# Recognition of a RING-type E3 ligase by a nanobody

The starting design is a nanobody that rests its CDR2, CDR3 and neighboring framework against a RING-type E3 ubiquitin transferase from Halteria grandinella. All structures and outcomes here are computational predictions, and real binding may differ.

Target sequence: MPECRFSLSAGKAKFGDLTCCICFEELRDEVMIRETPCQHIFHSECIMEWIKAKLPKPDCPYCREEFKSDSL

Starting nanobody: QVQLQESGGGLVQPGGSLRLSCAASGSISSRSNIGWYRQAPGKQREPVAISKSNGRLWYAEPVKGRFTISRDNAQNKVYLQMNSLKPEDTAVYYCWLHNPEYYTDSWGQGTQVTVSS

Predicted complex (target, then binder):
């Protein structure tokens, strides 16, 4: 799950709702983000701290699907 | 550790309204976000409406303008007023409490909402 810089125009086209469902704040252009294997998007720091807090069985904060260990 | 219990679900016709309640068994931290998720049969669970600790409200796009979240701090309750209900709103609705400082969360047992003629 690589970190990348968020493009607001590309994000609007791909995801629709541009809210991090950990902090429930908008994803602004150029912030660092990560996309989960289930295709949900979050602030990079938010999802990394979520994963750390939920070990050993972290899940997607949006859909609550458990991540496979090889996708982390 | 907060326990959450939902109520108010049921069967309603399209265009109808329901009000869901969530009772918390202890003090809700001022730093907590509280709100509602839902899960339709065969679909992933999804967030619906969140009352953030800073007082701002968040709604998922499919429910904007139809659903309203509110809370009664004196009674440690959170409500979801659902108006103009559609068959697509049929799901189990879960109350959810999250402390973003520690990334801890609690879930209720769920209440079934069925929108059908």
């Amino acid at each position: 799950m690589p970190e990348c810089r968020f493009s607001l125009s590309a994000g609007k086209a791909k995801f629709g709702d541009l809210t991090c469902c950990i902090c429930f704040e908008e994803l602004r252009d150029e912030v660092m983000i990560r996309e989960t294997p289930c295709q949900h998007i979050f602030h990079s720091e938010c999802i990394m701290e979520w994963i750390k807090a939920k070990l050993p069985k972290p899940d997607c904060p949006y859909c609550r699907e458990e991540f496979k260990s090889d996708s982390l | 550790q907060v326990q959450l219990q939902e109520s108010g679900g049921g069967l309603v016709q399209p265009g109808g309204s329901l009000r869901l309640s969530c009772a918390a068994s202890g003090s809700i931290s001022s730093r907590s976000n509280i709100g509602w998720y839902r899960q339709a049969p065969g679909k992933q669970r999804e967030p619906v409406a969140i009352s953030k600790s800073n007082g701002r409200l968040w709604y998922a796009e499919p429910v904007k303008g139809r659903f309203t979240i509110s809370r009664d701090n004196a009674q440690n309750k959170v409500y979801l007023q659902m108006n103009s209900l559609k068959p697509e709103d049929t799901a189990v609705y879960y109350c959810w409490l999250h402390n973003p400082e520690y990334y801890t969360d609690s879930w209720g047992q769920g209440t079934q909402v069925t929108v059908s003629s």

Numbering is sequential along each chain. The nanobody's Ile50, Lys52, Trp58 and Trp96 gather around the target's Phe24, while its Lys52 and Arg56 pair with the target's Glu25. In CDR3, His98 and Tyr103 meet the target helix bearing Trp50, and Asp105 forms salt bridges with the target's Lys54 and Arg64. Framework residues cover the target loop from Pro61 to Arg64.

Each variant makes one change to the nanobody and is compared with the current lead, initially the starting design.

## 1. Asparagine 54 to tyrosine

This CDR2 change is predicted to be tolerated, and the lead stands. Asn54 only grazes the target's Glu25, and tyrosine finds no lasting partner. The nanobody's Lys52 loses its salt bridge to Glu25 while its Trp58 gains contact with the target's Asp17, possibly an even exchange.

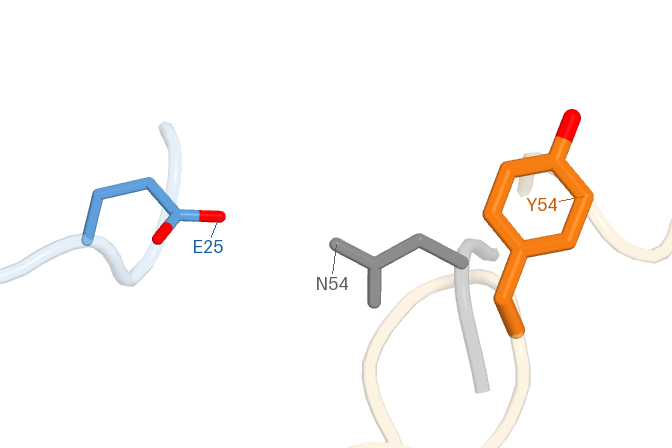
Asparagine 54 to tyrosine near Glu25, with the old side chain gray, the new one orange and target residues blue. The close-ups each come from a single predicted structure, whose polar contacts are dashed; the discussion ignores those that don't recur across predictions.

## 2. Tyrosine 103 to phenylalanine

Removing this CDR3 hydroxyl leaves the ranking about level, and the change is not kept. Tyr103 lies against the target's Ile22, Glu49, Trp50 and Ala53, and its backbone hydrogen-bonds to Lys54. Phenylalanine could plausibly do the same, but its placement here is uncertain.

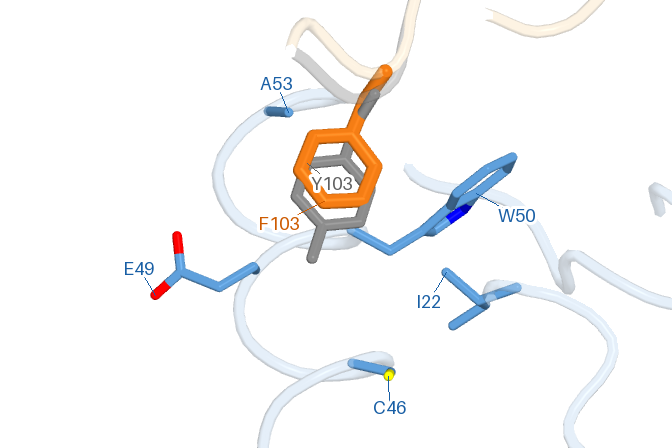
Tyrosine 103 to phenylalanine beside the target's Ile22, Glu49, Trp50 and Ala53.

## 3. Aspartate 105 to asparagine

The modelled interaction gets weaker, so aspartate stays. A neutral amide cannot replace the salt bridges to the target's Lys54 and Arg64. Lost charge is the likely cause, although the variant yields no reliable structure to confirm it.

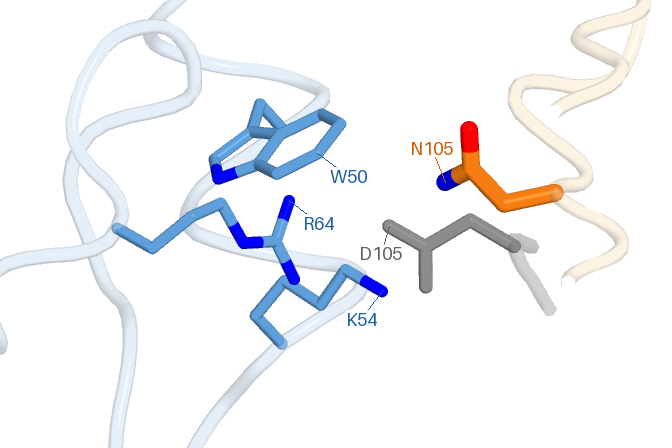
Aspartate 105 to asparagine near the target's Trp50, Lys54 and Arg64.

## 4. Tryptophan 96 to glutamine

The calculation is indifferent to this CDR3 change, and the lead is unchanged. Tryptophan's packing on the target's Phe24 gives way to a glancing contact with Arg64. A new hydrogen bond from the nanobody's Gln44 to the target's Glu65 may compensate.

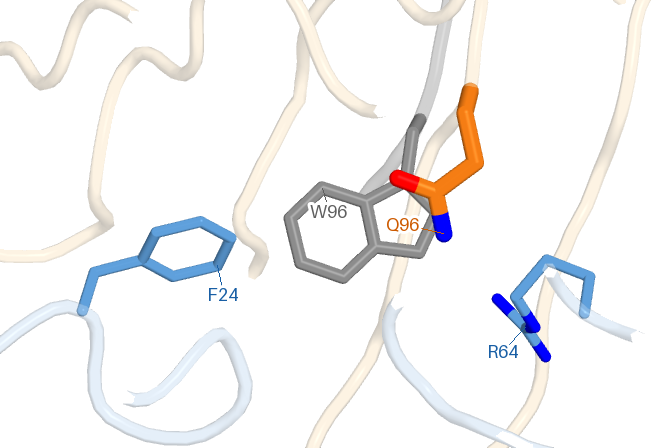
Tryptophan 96 to glutamine with the target's Phe24 and Arg64.

## 5. Tryptophan 58 to lysine

This CDR2 change is expected to hurt and is discarded. Trp58 hydrogen-bonds to the target's Thr19 and covers both Thr19 and Phe24. A flexible, charged chain is probably a poor substitute for that broad ring, though the variant's binding geometry is unresolved.

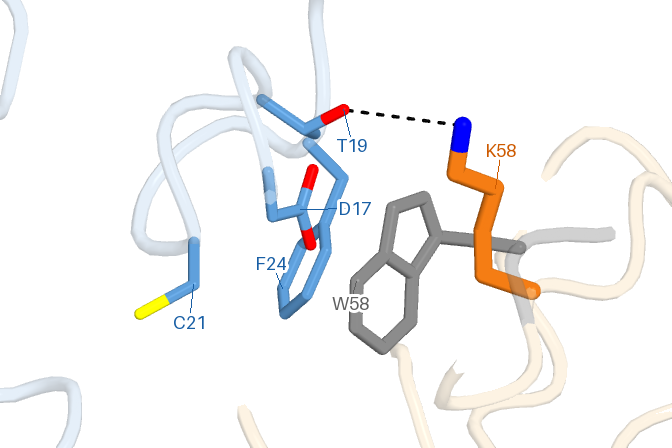
Tryptophan 58 to lysine near the target's Asp17, Thr19, Cys21 and Phe24.

## 6. Histidine 98 to arginine

The variant ranks higher and becomes the current lead. Like histidine, arginine packs against the target's Trp50, but it also hydrogen-bonds to the backbone of Cys21. That reach seems to outweigh its closeness to the target's like-charged Arg64. Elsewhere, the nanobody's Tyr37, Asp105 and Trp107 release the target's Pro61, Lys54 and Arg64, respectively.

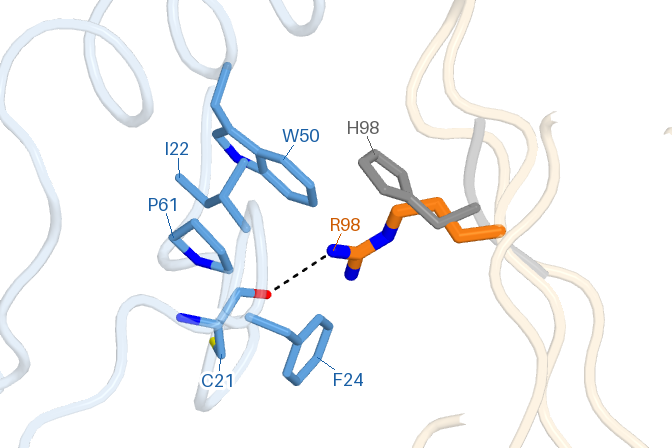
Histidine 98 to arginine among the target's Cys21, Ile22, Trp50 and Pro61.

## 7. Arginine 98 to serine

Serine is disfavored by the calculation, and arginine remains. The short side chain keeps neither the packing on the target's Trp50 nor the bond to Cys21. Gains elsewhere, including the restored salt bridge from the nanobody's Asp105 to the target's Lys54, apparently fall short.

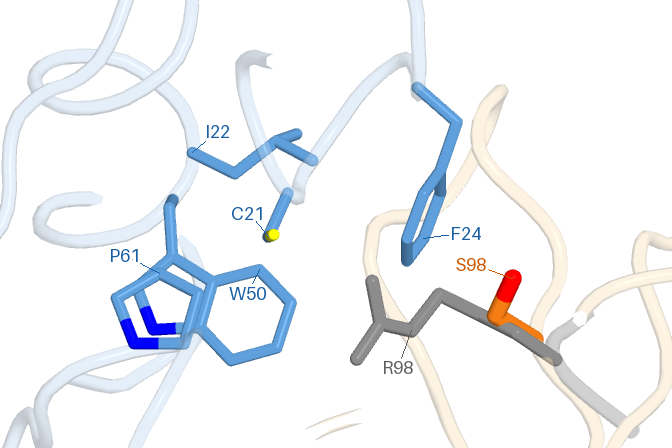
Arginine 98 to serine among the target's Cys21, Ile22, Trp50 and Pro61.

## 8. Aspartate 105 to leucine

This change is predicted to be severely damaging and is dropped. In the current lead, Asp105 still pairs with the target's Arg64. Leucine offers neither charge nor hydrogen bonding, which may explain the loss, but no dependable arrangement of the complex emerges.

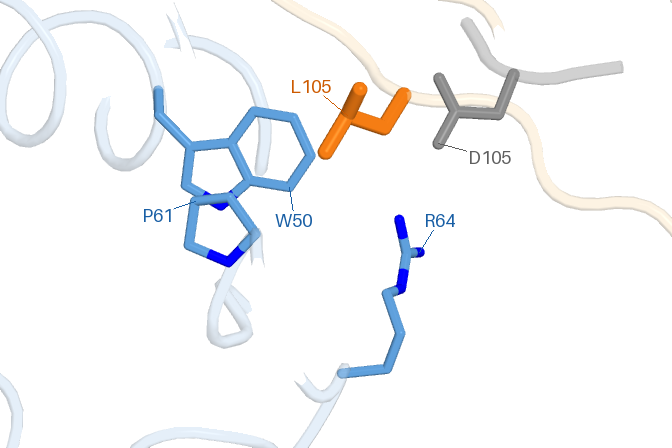
Aspartate 105 to leucine near the target's Trp50, Pro61 and Arg64.

## 9. Arginine 98 to asparagine

The variant ranks lower, leaving arginine in place. Asparagine only brushes the target's Trp50 and misses the Cys21 backbone. The nanobody's Tyr37 and Asp105 recover their earlier partners, yet, as with serine, a short polar side chain seems unable to do arginine's work.

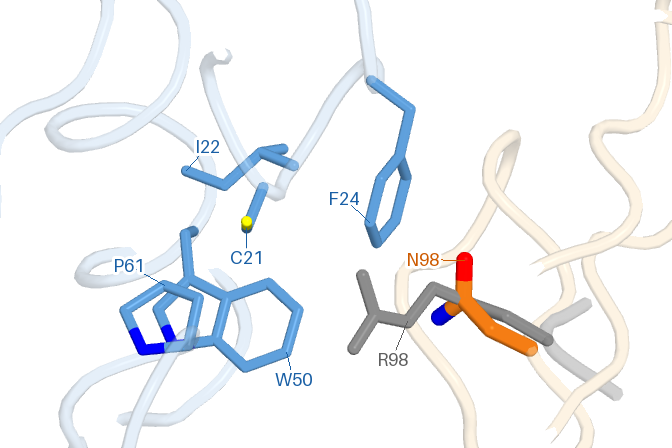
Arginine 98 to asparagine among the target's Cys21, Ile22, Trp50 and Pro61.

## 10. Tryptophan 96 to threonine

The change is expected to hurt, so Trp96 is retained. Threonine cannot be placed with confidence. Losing the ring against the target's Phe24 is an incomplete explanation, since glutamine is tolerated. Threonine's short, branched shape may matter.

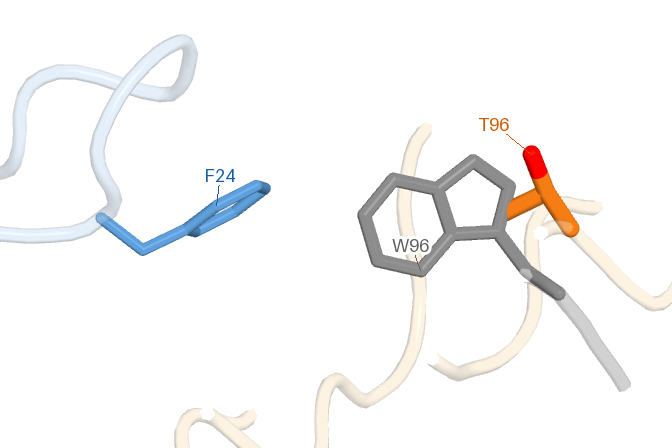
Tryptophan 96 to threonine beside the target's Phe24.

## 11. Asparagine 33 to tyrosine

This CDR1 change is predicted to be advantageous and joins Arg98 in the lead. Asparagine scarcely reaches the target's Phe24, whereas tyrosine packs against it, probably burying more of its nonpolar surface. The nanobody's Arg98 also no longer sits close to the target's Arg64.

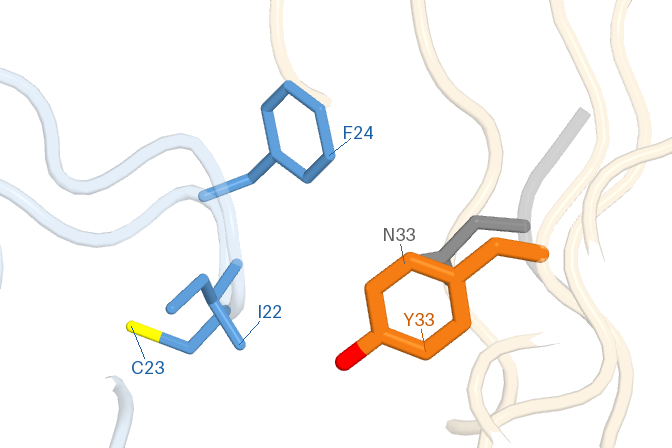
Asparagine 33 to tyrosine beside the target's Ile22, Cys23 and Phe24.

## 12. Tyrosine 103 to phenylalanine

With Tyr33 and Arg98 present, this change is predicted to be neutral, and tyrosine stays. Phenylalanine preserves the packing on the target's Ile22, Glu49, Trp50 and Ala53 and the backbone bond to Lys54. The hydroxyl appears dispensable.

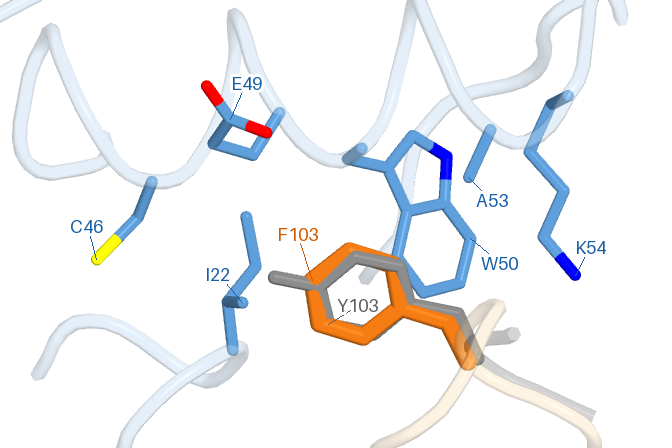
Tyrosine 103 to phenylalanine with the target's Ile22, Glu49, Trp50, Ala53 and Lys54.

## 13. Aspartate 105 to glutamate

The modelled interaction gets stronger, and glutamate is carried forward. In the current lead aspartate pairs only with the target's Arg64, while glutamate, one carbon longer, engages Lys54 too. Framework contacts with the target's Pro61, Tyr62 and Arg64 also form. Together these seem to outweigh the loss of Arg98's bond to the target's Cys21 and of Tyr103's packing on its Ile22.

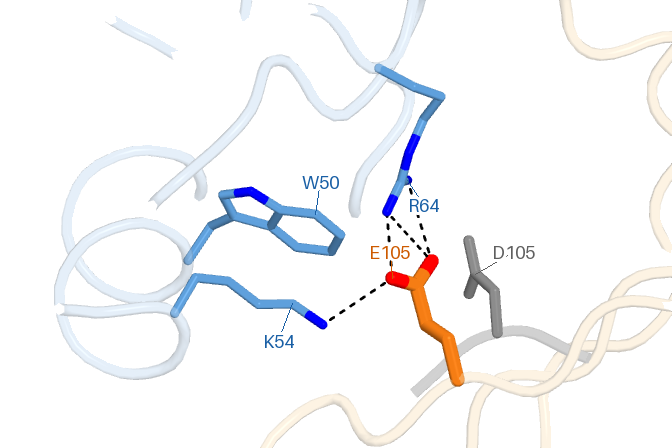
Aspartate 105 to glutamate near the target's Trp50, Lys54 and Arg64.

## 14. Isoleucine 34 to valine

This CDR1 change is predicted to be tolerated but is not adopted. Neither side chain holds a contact with the target. The newly gained framework contacts slip away without evident cost, which suggests they are secondary.

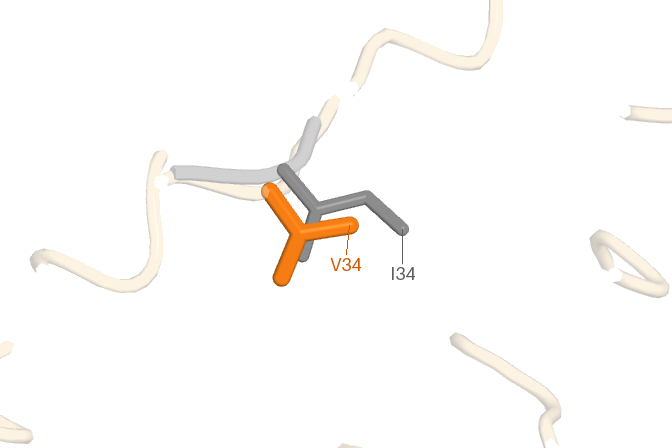
Isoleucine 34 to valine, with no target residue close enough to show.

## 15. Glutamate 105 to glutamine

The calculation disfavors glutamine, so glutamate remains. The amide has the same length but trades the salt bridges to the target's Lys54 and Arg64 for faint contact with Trp50 and Lys54. Framework contacts from the target's Pro61 to Cys63 also lapse. As with asparagine and leucine, missing negative charge is the likely cause.

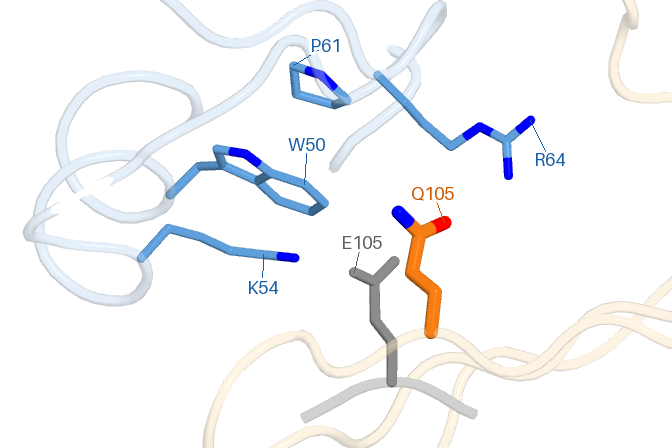
Glutamate 105 to glutamine near the target's Trp50, Lys54, Pro61 and Arg64.

## 16. Tyrosine 103 to phenylalanine

Alongside Glu105, the change again ranks about level, and the lead stands. Phenylalanine keeps tyrosine's contacts with the target helix and adds packing on Ile22, without apparent benefit. Either ring seems to serve.

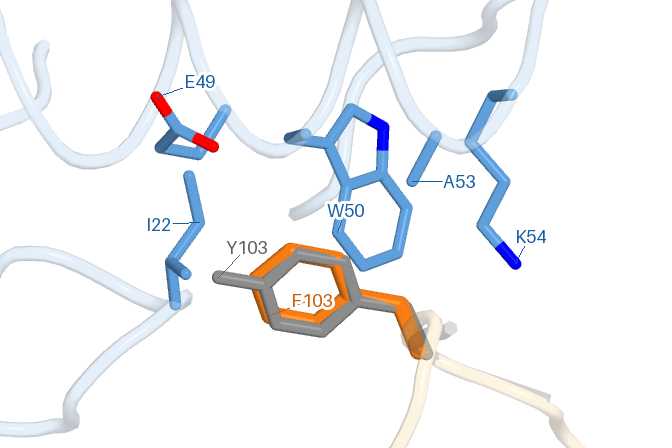
Tyrosine 103 to phenylalanine against the target's Ile22, Glu49, Trp50, Ala53 and Lys54.

## 17. Threonine 104 to aspartate

This CDR3 change is expected to help and enters the lead. Neither residue steadily touches the target, although the neighboring Glu105 now packs on the target's Trp50. The contacts do not clearly explain the gain, which might reflect loop shape or longer-range attraction to the target's Lys54 and Arg64.

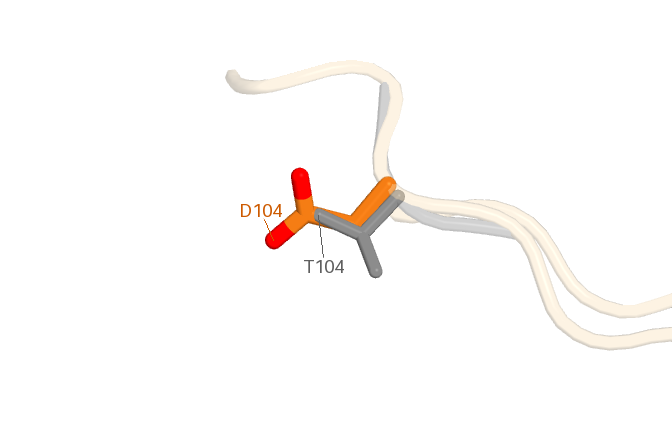
Threonine 104 to aspartate, with no target residue close enough to show.

## The resulting design

The best design combines Tyr33, Arg98, Asp104 and Glu105. It ranks far above the start, and its interface is predicted with confidence. In this complex, Arg98 hydrogen-bonds to the backbone of the target's Ile22 instead of Cys21.

Final nanobody: QVQLQESGGGLVQPGGSLRLSCAASGSISSRSYIGWYRQAPGKQREPVAISKSNGRLWYAEPVKGRFTISRDNAQNKVYLQMNSLKPEDTAVYYCWLRNPEYYDESWGQGTQVTVSS

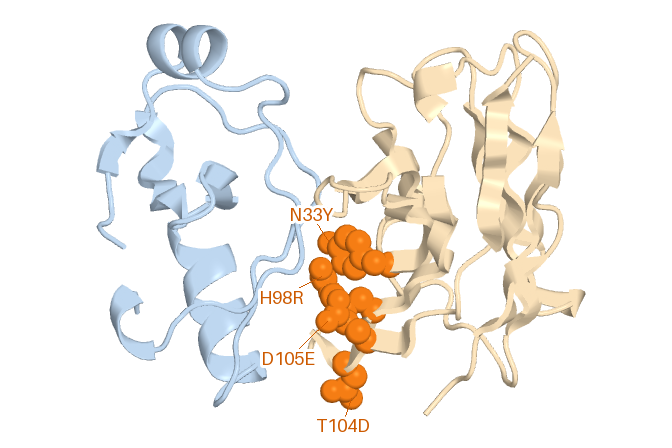
The final complex, with the target pale blue, the nanobody pale orange and side chains that differ from the start as orange spheres.

## What the target asks of a binder

The predictions favor aromatic cover for the target's Phe24, supplied by the nanobody's Tyr33, Trp58 and Trp96, although glutamine is tolerated at 96. Against the target's Trp50 they favor arginine at nanobody position 98, long enough to reach the nearby loop backbone as well, while either tyrosine or phenylalanine serves at 103.

The target's Lys54 and Arg64 call for negative charge at nanobody position 105, preferably glutamate, even with the target's Asp59 nearby. Aspartate at 104 is also favored, for less certain reasons. The calculations argue against uncharged residues at 105, especially leucine, as well as short polar residues at 98, lysine at 58 and threonine at 96.